The target is the transcriptional activator HlyU from Hyphomicrobiales.

Target sequence: MSFLKSLFGRKEAKPAGPAGPLKSIEYKGFTIHATPFPEGGQQQLSGVIEKEIDGEMKSHRFIRADRFPGAEEAADFAIAKARQLIDEQGERLFK

Starting minibinder sequence: DFLSGLSISTVKRMIRMKKATIAKLRAKEAASGGADFTPLDRYFLDDAIHDLAAYQAELKKLEQ

Modelled complex:
Amino acid sequence: MSFLKSLFGRKEAKPAGPAGPLKSIEYKGFTIHATPFPEGGQQQLSGVIEKEIDGEMKSHRFIRADRFPGAEEAADFAIAKARQLIDEQGERLFK
Amino acid sequence: DFLSGLSISTVKRMIRMKKATIAKLRAKEAASGGADFTPLDRYFLDDAIHDLAAYQAELKKLEQ
């Protein structure tokens, strides 16, 4: 079973659809969505990296153990992590 | 690079948060003698240690 269940906090709150990411930026042709979510009274580091490749939208969701008292700080860290992942792996993120 | 443009205060905050994450994971590992420390926990710990080293290196550059 996937240990990614904590990434789907949508069950207990309003849908996290297009209005869900706290912050979104462009970085080296990728789109980064910071998507921290409530866990244990704090905000869990989480995000999504997207890019259109050969006419298809590819995405990679990541979560890390870090938790923050506020969503703004969690979002800042999520963006820094996403930039790191893009710098290290590029499009290999989508395999 | 993924840390470029960050202020000293931001990098210091990132270091503090990474140390807290590492401490929490190490406490989890110690509490059960490793029995309840999952492969995901190991991955998270190793990743956090890598990030802390990168943030500390950046702080040294900024404080020169």
């Amino acid at each position: 079973m996937s240990f990614l269940k904590s990434l789907f906090g949508r069950k207990e709150a309003k849908p996290a659809g297009p209005a869900g990411p706290l912050k979104s930026i462009e970085y080296k042709g990728f789109t980064i969505h910071a998507t921290p979510f409530p866990e244990g009274g704090q905000q869990q580091l989480s995000g999504v990296i997207e890019k259109e490749i050969d006419g298809e939208m590819k995405s990679h969701r990541f979560i890390r153990a870090d938790r923050f008292p506020g969503a703004e700080e969690a979002a800042d860290f999520a963006i820094a992590k996403a930039r790191q992942l893009i710098d290290e792996q590029g499009e290999r993120l989508f395999k | 690079d993924f840390l470029s443009g960050l202020s000293i205060s931001t990098v210091k905050r990132m270091i503090r948060m990474k140390k807290a994450t590492i401490a929490k994971l190490r406490a989890k590992e110690a509490a059960s003698g490793g029995a309840d420390f999952t492969p995901l926990d190991r991955y998270f710990l190793d990743d956090a240690i890598h990030d802390l080293a990168a943030y500390q290196a950046e702080l040294k550059k900024l404080e020169q």

All structures and changes in binding described here come from computation, not from measurement.

The first mutant changes methionine 14 to arginine in the binder's first helix, where Met14 rests against the target's Phe77. It is expected to be a weaker binder than the starting design, which remains the baseline. Arg14 hydrogen-bonds to the target's Gln89, but the binder's Met14 and Met17 contacts with Phe77 are gone, and its Phe2 loses contacts too. A charged side chain probably suits this aromatic patch poorly.

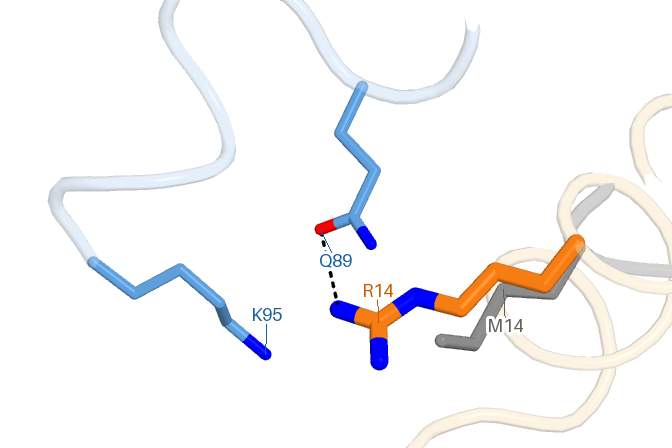
Methionine 14 to arginine, with the old side chain overlaid in gray, the new one in orange and the target's Gln89 and Lys95 in blue. Only one of the repeated predictions is pictured each time, with dashes for its possible hydrogen bonds; only those that persist from model to model count as bonds in the text.

Next come phenylalanine 2 to asparagine, arginine 13 to lysine and aspartate 47 to glutamate. On the target, Phe2 touches Arg83, Gln84 and Asp87, Arg13 pairs with Glu73, and Asp47 bridges Arg64 and Lys81. By the model, this mutant is less likely to bind. The pose shifts, Asn2 makes no lasting contact, Lys13 lies against Phe77 instead, and Glu47 keeps only Arg64. Any of these losses could contribute.

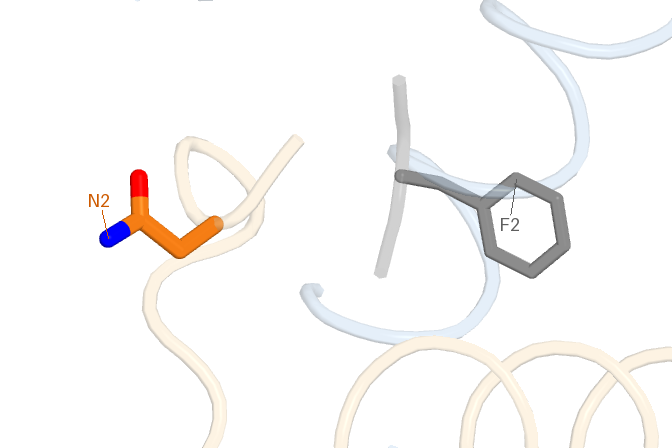
Phenylalanine 2 to asparagine, with no target residue near enough to draw.

In the second helix, a mutant combines phenylalanine 44 to asparagine, aspartate 47 to glutamate and histidine 50 to asparagine. Phe44 covers the target's Arg64 and Ala65, Asp47 holds its two salt bridges, and His50 grazes the target's Gln84 and Glu88. A much weaker binder is expected, and the model cannot place it reliably. Losing the ring at 44 is one plausible cause.

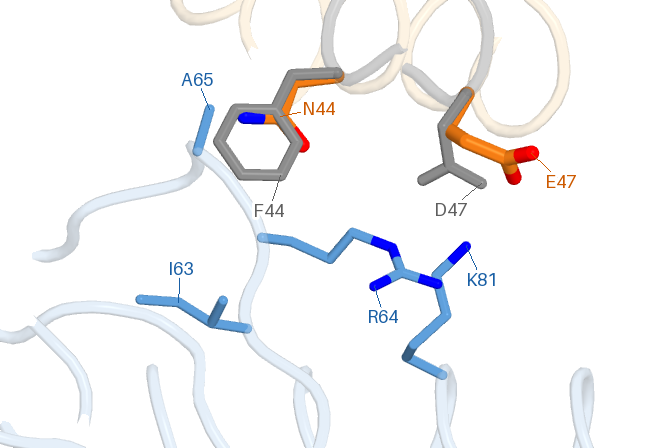
Aspartate 47 to glutamate and phenylalanine 44 to asparagine, overlaid on the baseline pose near the target's Ile63, Arg64, Ala65 and Lys81.

Phenylalanine 2 to isoleucine is paired with methionine 17 to tyrosine. Phe2 lies along the target's Arg83 and Gln84, and Met17 against its Phe68 and Phe77. The mutant is about as likely to bind, by the model, so the baseline stays. Tyr17 adds the target's Pro69 and a hydrogen bond to Glu73, while Ile2 keeps the packing but loses the backbone hydrogen bond to Asp87. Gain and loss may cancel.

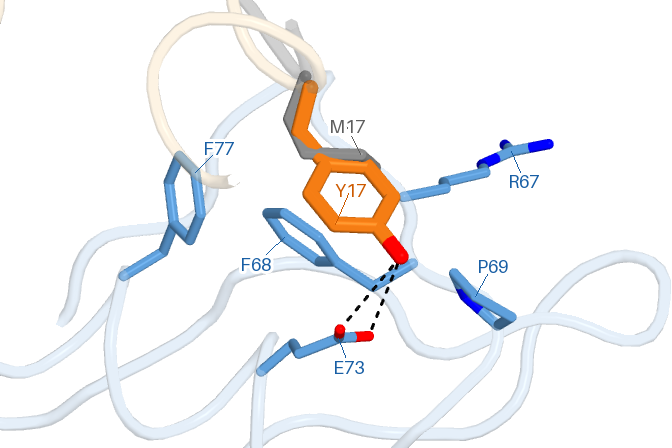
Methionine 17 to tyrosine beside the target's Phe68, Pro69, Glu73 and Phe77.

Another mutant takes methionine 17 to arginine and threonine 21 to glutamine. Met17 touches the same two target rings, and Thr21 sits on the target's Ala65 and hydrogen-bonds to Asp66. The model finds binding far less likely and gives no dependable pose. Charge beside the rings or extra length at 21 could be responsible.

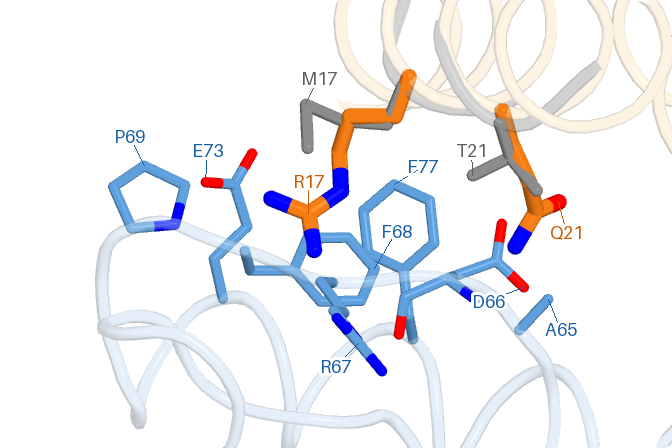
Methionine 17 to arginine and threonine 21 to glutamine, overlaid on the baseline pose near the target's Ala65, Asp66, Phe68 and Phe77.

Aspartate 1 to threonine accompanies aspartate 47 to glutamate. Asp1 only brushes the target's Tyr27 and Asp87, whereas Asp47 links its Arg64 and Lys81. This mutant is expected to be a far weaker binder, with an uncertain placement. Glu47 has now appeared in three unfavorable mutants, suggesting that the acid's length matters, though it is never tested alone.

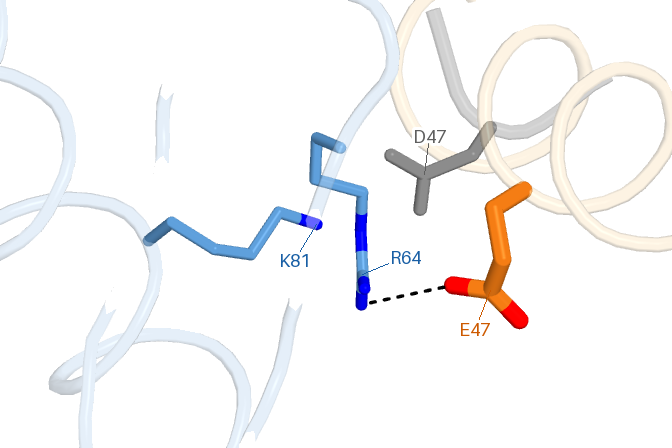
Aspartate 47 to glutamate with the target's Arg64 and Lys81.

Methionine 17 to tyrosine is then made alone, replacing the residue against the target's Phe68 and Phe77. It is expected to be a stronger binder and becomes the baseline. The ring packs against the target's Phe68, Pro69, Glu73 and Phe77 and hydrogen-bonds to Glu73, which likely explains the gain. By implication, Ile2 offset this benefit earlier.

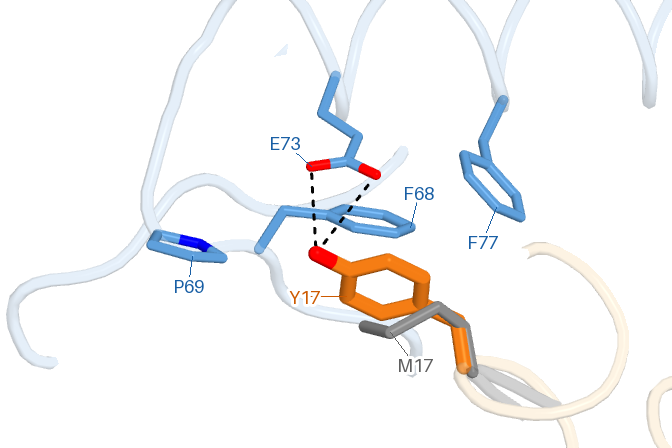
Methionine 17 to tyrosine among the target's Phe68, Pro69, Glu73 and Phe77.

Tyrosine 43 to glutamate comes with glutamate 58 to arginine. Tyr43 leans on and hydrogen-bonds to the target's Arg64, and Glu58 has no regular partner. The mutant is expected to be neither stronger nor weaker, and is not kept. Neither new residue holds a contact, so Tyr43 seems dispensable here.

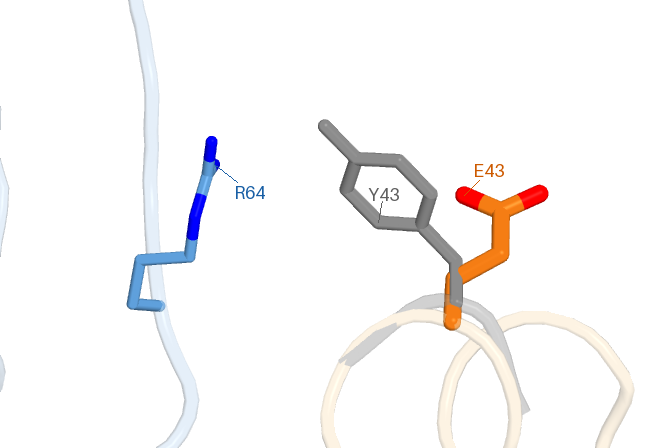
Tyrosine 43 to glutamate near the target's Arg64.

The next pair is leucine 3 to isoleucine and histidine 50 to arginine. Leu3 has no persistent target contact, and His50 hydrogen-bonds to the target's Glu88. By the model, the mutant is much less likely to bind. Ile3 stays unengaged and Arg50 forms a salt bridge with Glu88, so the contacts do not explain the drop.

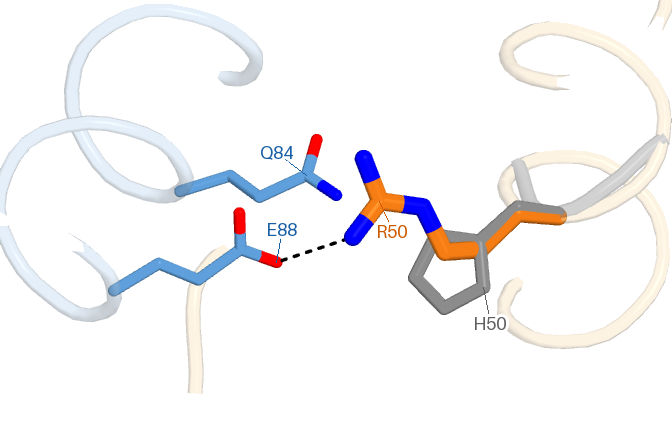
Histidine 50 to arginine near the target's Gln84 and Glu88.

A triple mutant carries tyrosine 17 to methionine, tyrosine 43 to glutamate and lysine 60 to alanine. Tyr17 occupies the target's aromatic patch, Tyr43 contacts its Arg64, and Lys60 has no steady partner. Binding is more likely, by the model, and this becomes the baseline. In a shifted pose, Glu43 forms a salt bridge with Arg64, Met17 moves to the target's Asp66, and the binder's Phe2 settles on the target's Asp76, Phe77 and Ala80. The new arrangement may explain the gain, but no single substitution can be credited.

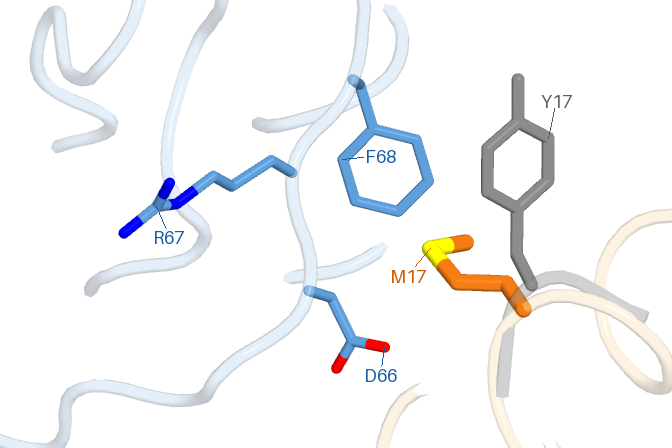
Tyrosine 17 to methionine near the target's Asp66, Arg67 and Phe68.

Leucine 3 to isoleucine and histidine 50 to arginine are tried on this baseline, where Leu3 is still unengaged and His50 hydrogen-bonds to the target's Gln84. The mutant is expected to be a stronger binder, and both substitutions carry forward. Ile3 remains out of contact, and Arg50 pairs with the target's Glu88. That bridge may help, but it also formed when the same pair fared badly, so the surrounding sequence or pose apparently matters.

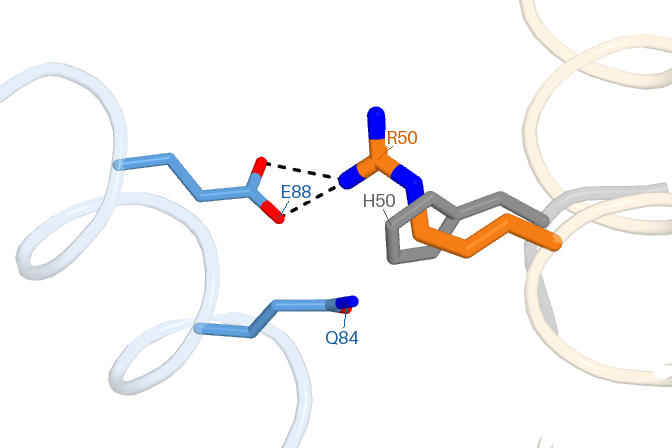
Histidine 50 to arginine with the target's Gln84 and Glu88.

Aspartate 47 to proline alters the residue that bridges the target's Arg64 and Lys81 while lying near its Asp66. The model makes this mutant far less likely to bind. Pro47 still touches Arg64, but both salt bridges vanish. Proline may also distort the helix, so the lost charge need not be the whole cause.

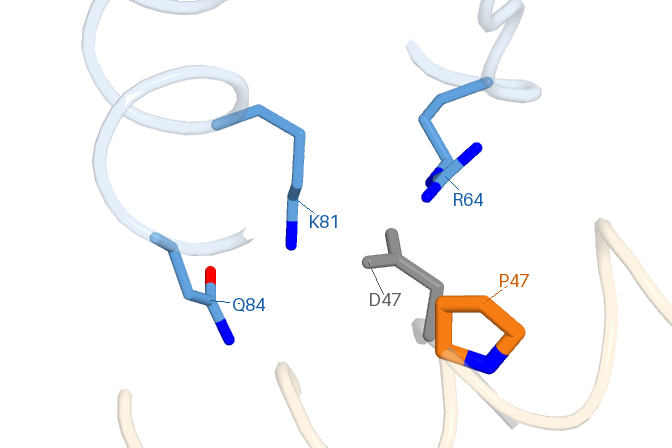
Aspartate 47 to proline near the target's Arg64, Lys81 and Gln84.

Leucine 6 to phenylalanine, threonine 21 to tyrosine and aspartate 47 to arginine arrive together. On the target, Leu6 touches Phe77, Thr21 skims Ala65, and Asp47 pairs with Arg64 and Lys81. The expected result is a much weaker binder, with no trustworthy pose. Arg47 would face two positive charges, although the added rings could also crowd the interface.

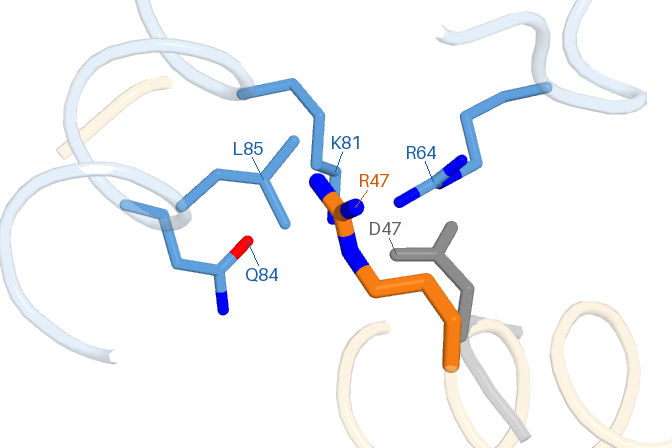
Aspartate 47 to arginine, overlaid on the baseline pose near the target's Arg64, Lys81, Gln84 and Leu85.

Methionine 17 to phenylalanine replaces a side chain now resting on the target's Asp66. Binding becomes far less likely, by the model. Phe17 reaches the target's Phe68, Pro69, Glu73 and Phe77, but the pose shifts and the binder's Phe2 leaves the target's Asp76, Phe77 and Ala80. The ring seems to pull the binder toward its earlier arrangement, without the hydrogen bond that tyrosine made there.

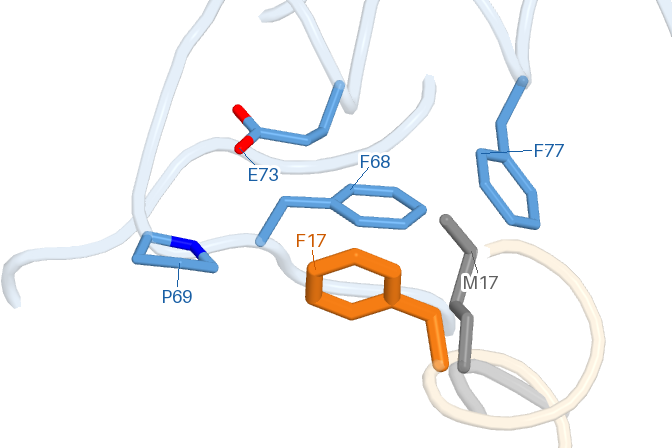
Methionine 17 to phenylalanine beside the target's Phe68, Pro69, Glu73 and Phe77.

Arginine 50 to asparagine is combined with tyrosine 55 to isoleucine. Arg50 pairs with the target's Glu88, and Tyr55 just reaches its Phe77. This mutant is expected to be a far weaker binder. Asn50 finds no lasting partner, Ile55 grazes the target's Gln84, and a shift takes the binder's Phe2 and Leu6 off Phe77. Either substitution might have unsettled the pose.

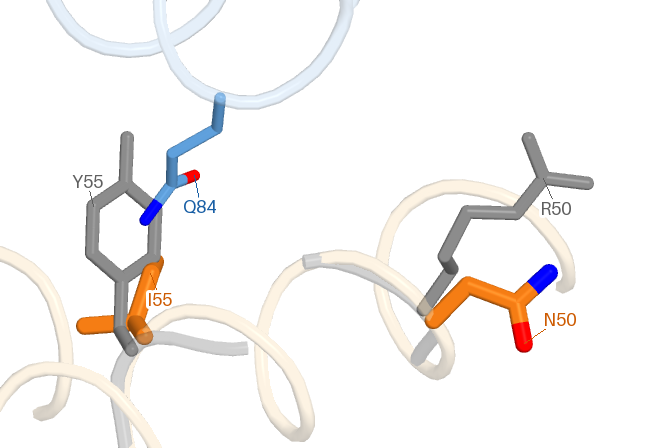
Arginine 50 to asparagine and tyrosine 55 to isoleucine near the target's Gln84.

Another mutant changes arginine 13 to valine, glutamate 43 to isoleucine and phenylalanine 44 to aspartate. Arg13 and Glu43 pair with the target's Glu73 and Arg64 respectively, and Phe44 covers its Ile63, Arg64 and Ala65. By the model it is much less likely to bind, and no clear pose emerges. Removing two salt bridges and a nonpolar contact together probably costs too much.

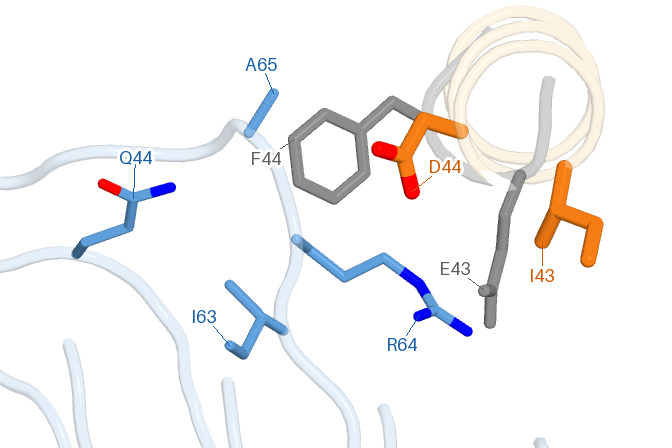
Phenylalanine 44 to aspartate and glutamate 43 to isoleucine, overlaid on the baseline pose near the target's Gln44, Ile63, Arg64 and Ala65.

Methionine 17 to tyrosine is joined by glutamate 43 to aspartate and phenylalanine 44 to valine. Met17 touches the target's Asp66, Glu43 its Arg64, and Phe44 its Ile63 through Ala65. A much weaker binder is expected, again without a reliable placement. The shorter residues at 43 and 44 may fall short of their partners, or Tyr17 may not suit this baseline.

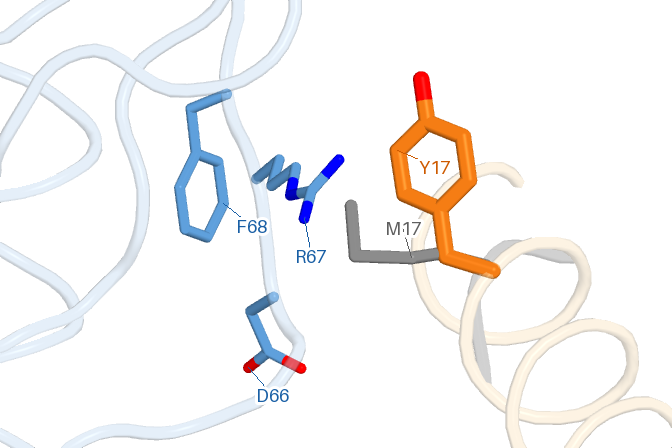
Methionine 17 to tyrosine, overlaid on the baseline pose near the target's Asp66, Arg67 and Phe68.

The best design is therefore the standing baseline, which differs from the start by leucine 3 to isoleucine, tyrosine 43 to glutamate, histidine 50 to arginine and lysine 60 to alanine. It is expected to be a much stronger binder than the start, and its interface is modelled with confidence.

Final sequence: DFISGLSISTVKRMIRMKKATIAKLRAKEAASGGADFTPLDREFLDDAIRDLAAYQAELAKLEQ

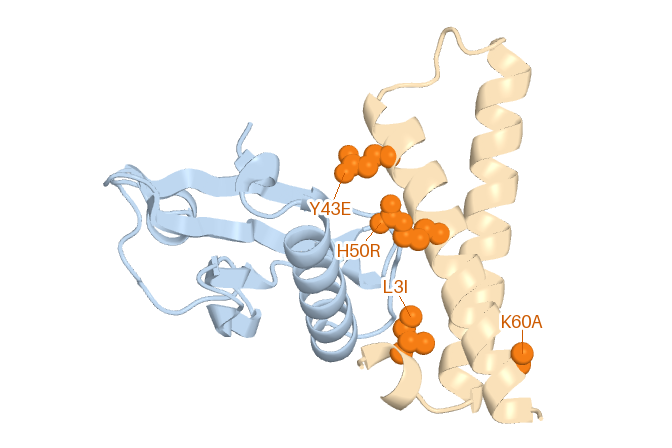
The final complex, with the target in pale blue, the binder in pale orange and the side chains that differ from the start as orange spheres.

The predictions favor nonpolar cover for the target's Phe77, supplied by the binder's Phe2, Leu6 and Met14, and a large ring at binder position 44 against the target's Ile63 through Ala65. Around these they favor matched charges. The binder's Glu43, Asp47 and Asp51 serve the target's Arg64 and Lys81, while its Arg13, Lys18 and Arg50 meet the target's Glu73, Asp66 and Glu88 respectively.

They disfavor arginine at binder position 14 and proline at 47. Every other replacement of Asp47 or Phe44 also fares poorly, though always alongside other substitutions. Positions 17 and 50 depend on context: tyrosine at 17 helps the starting design, but the final pose prefers methionine to phenylalanine, and Arg50, together with Ile3, is favored only after the pose has shifted.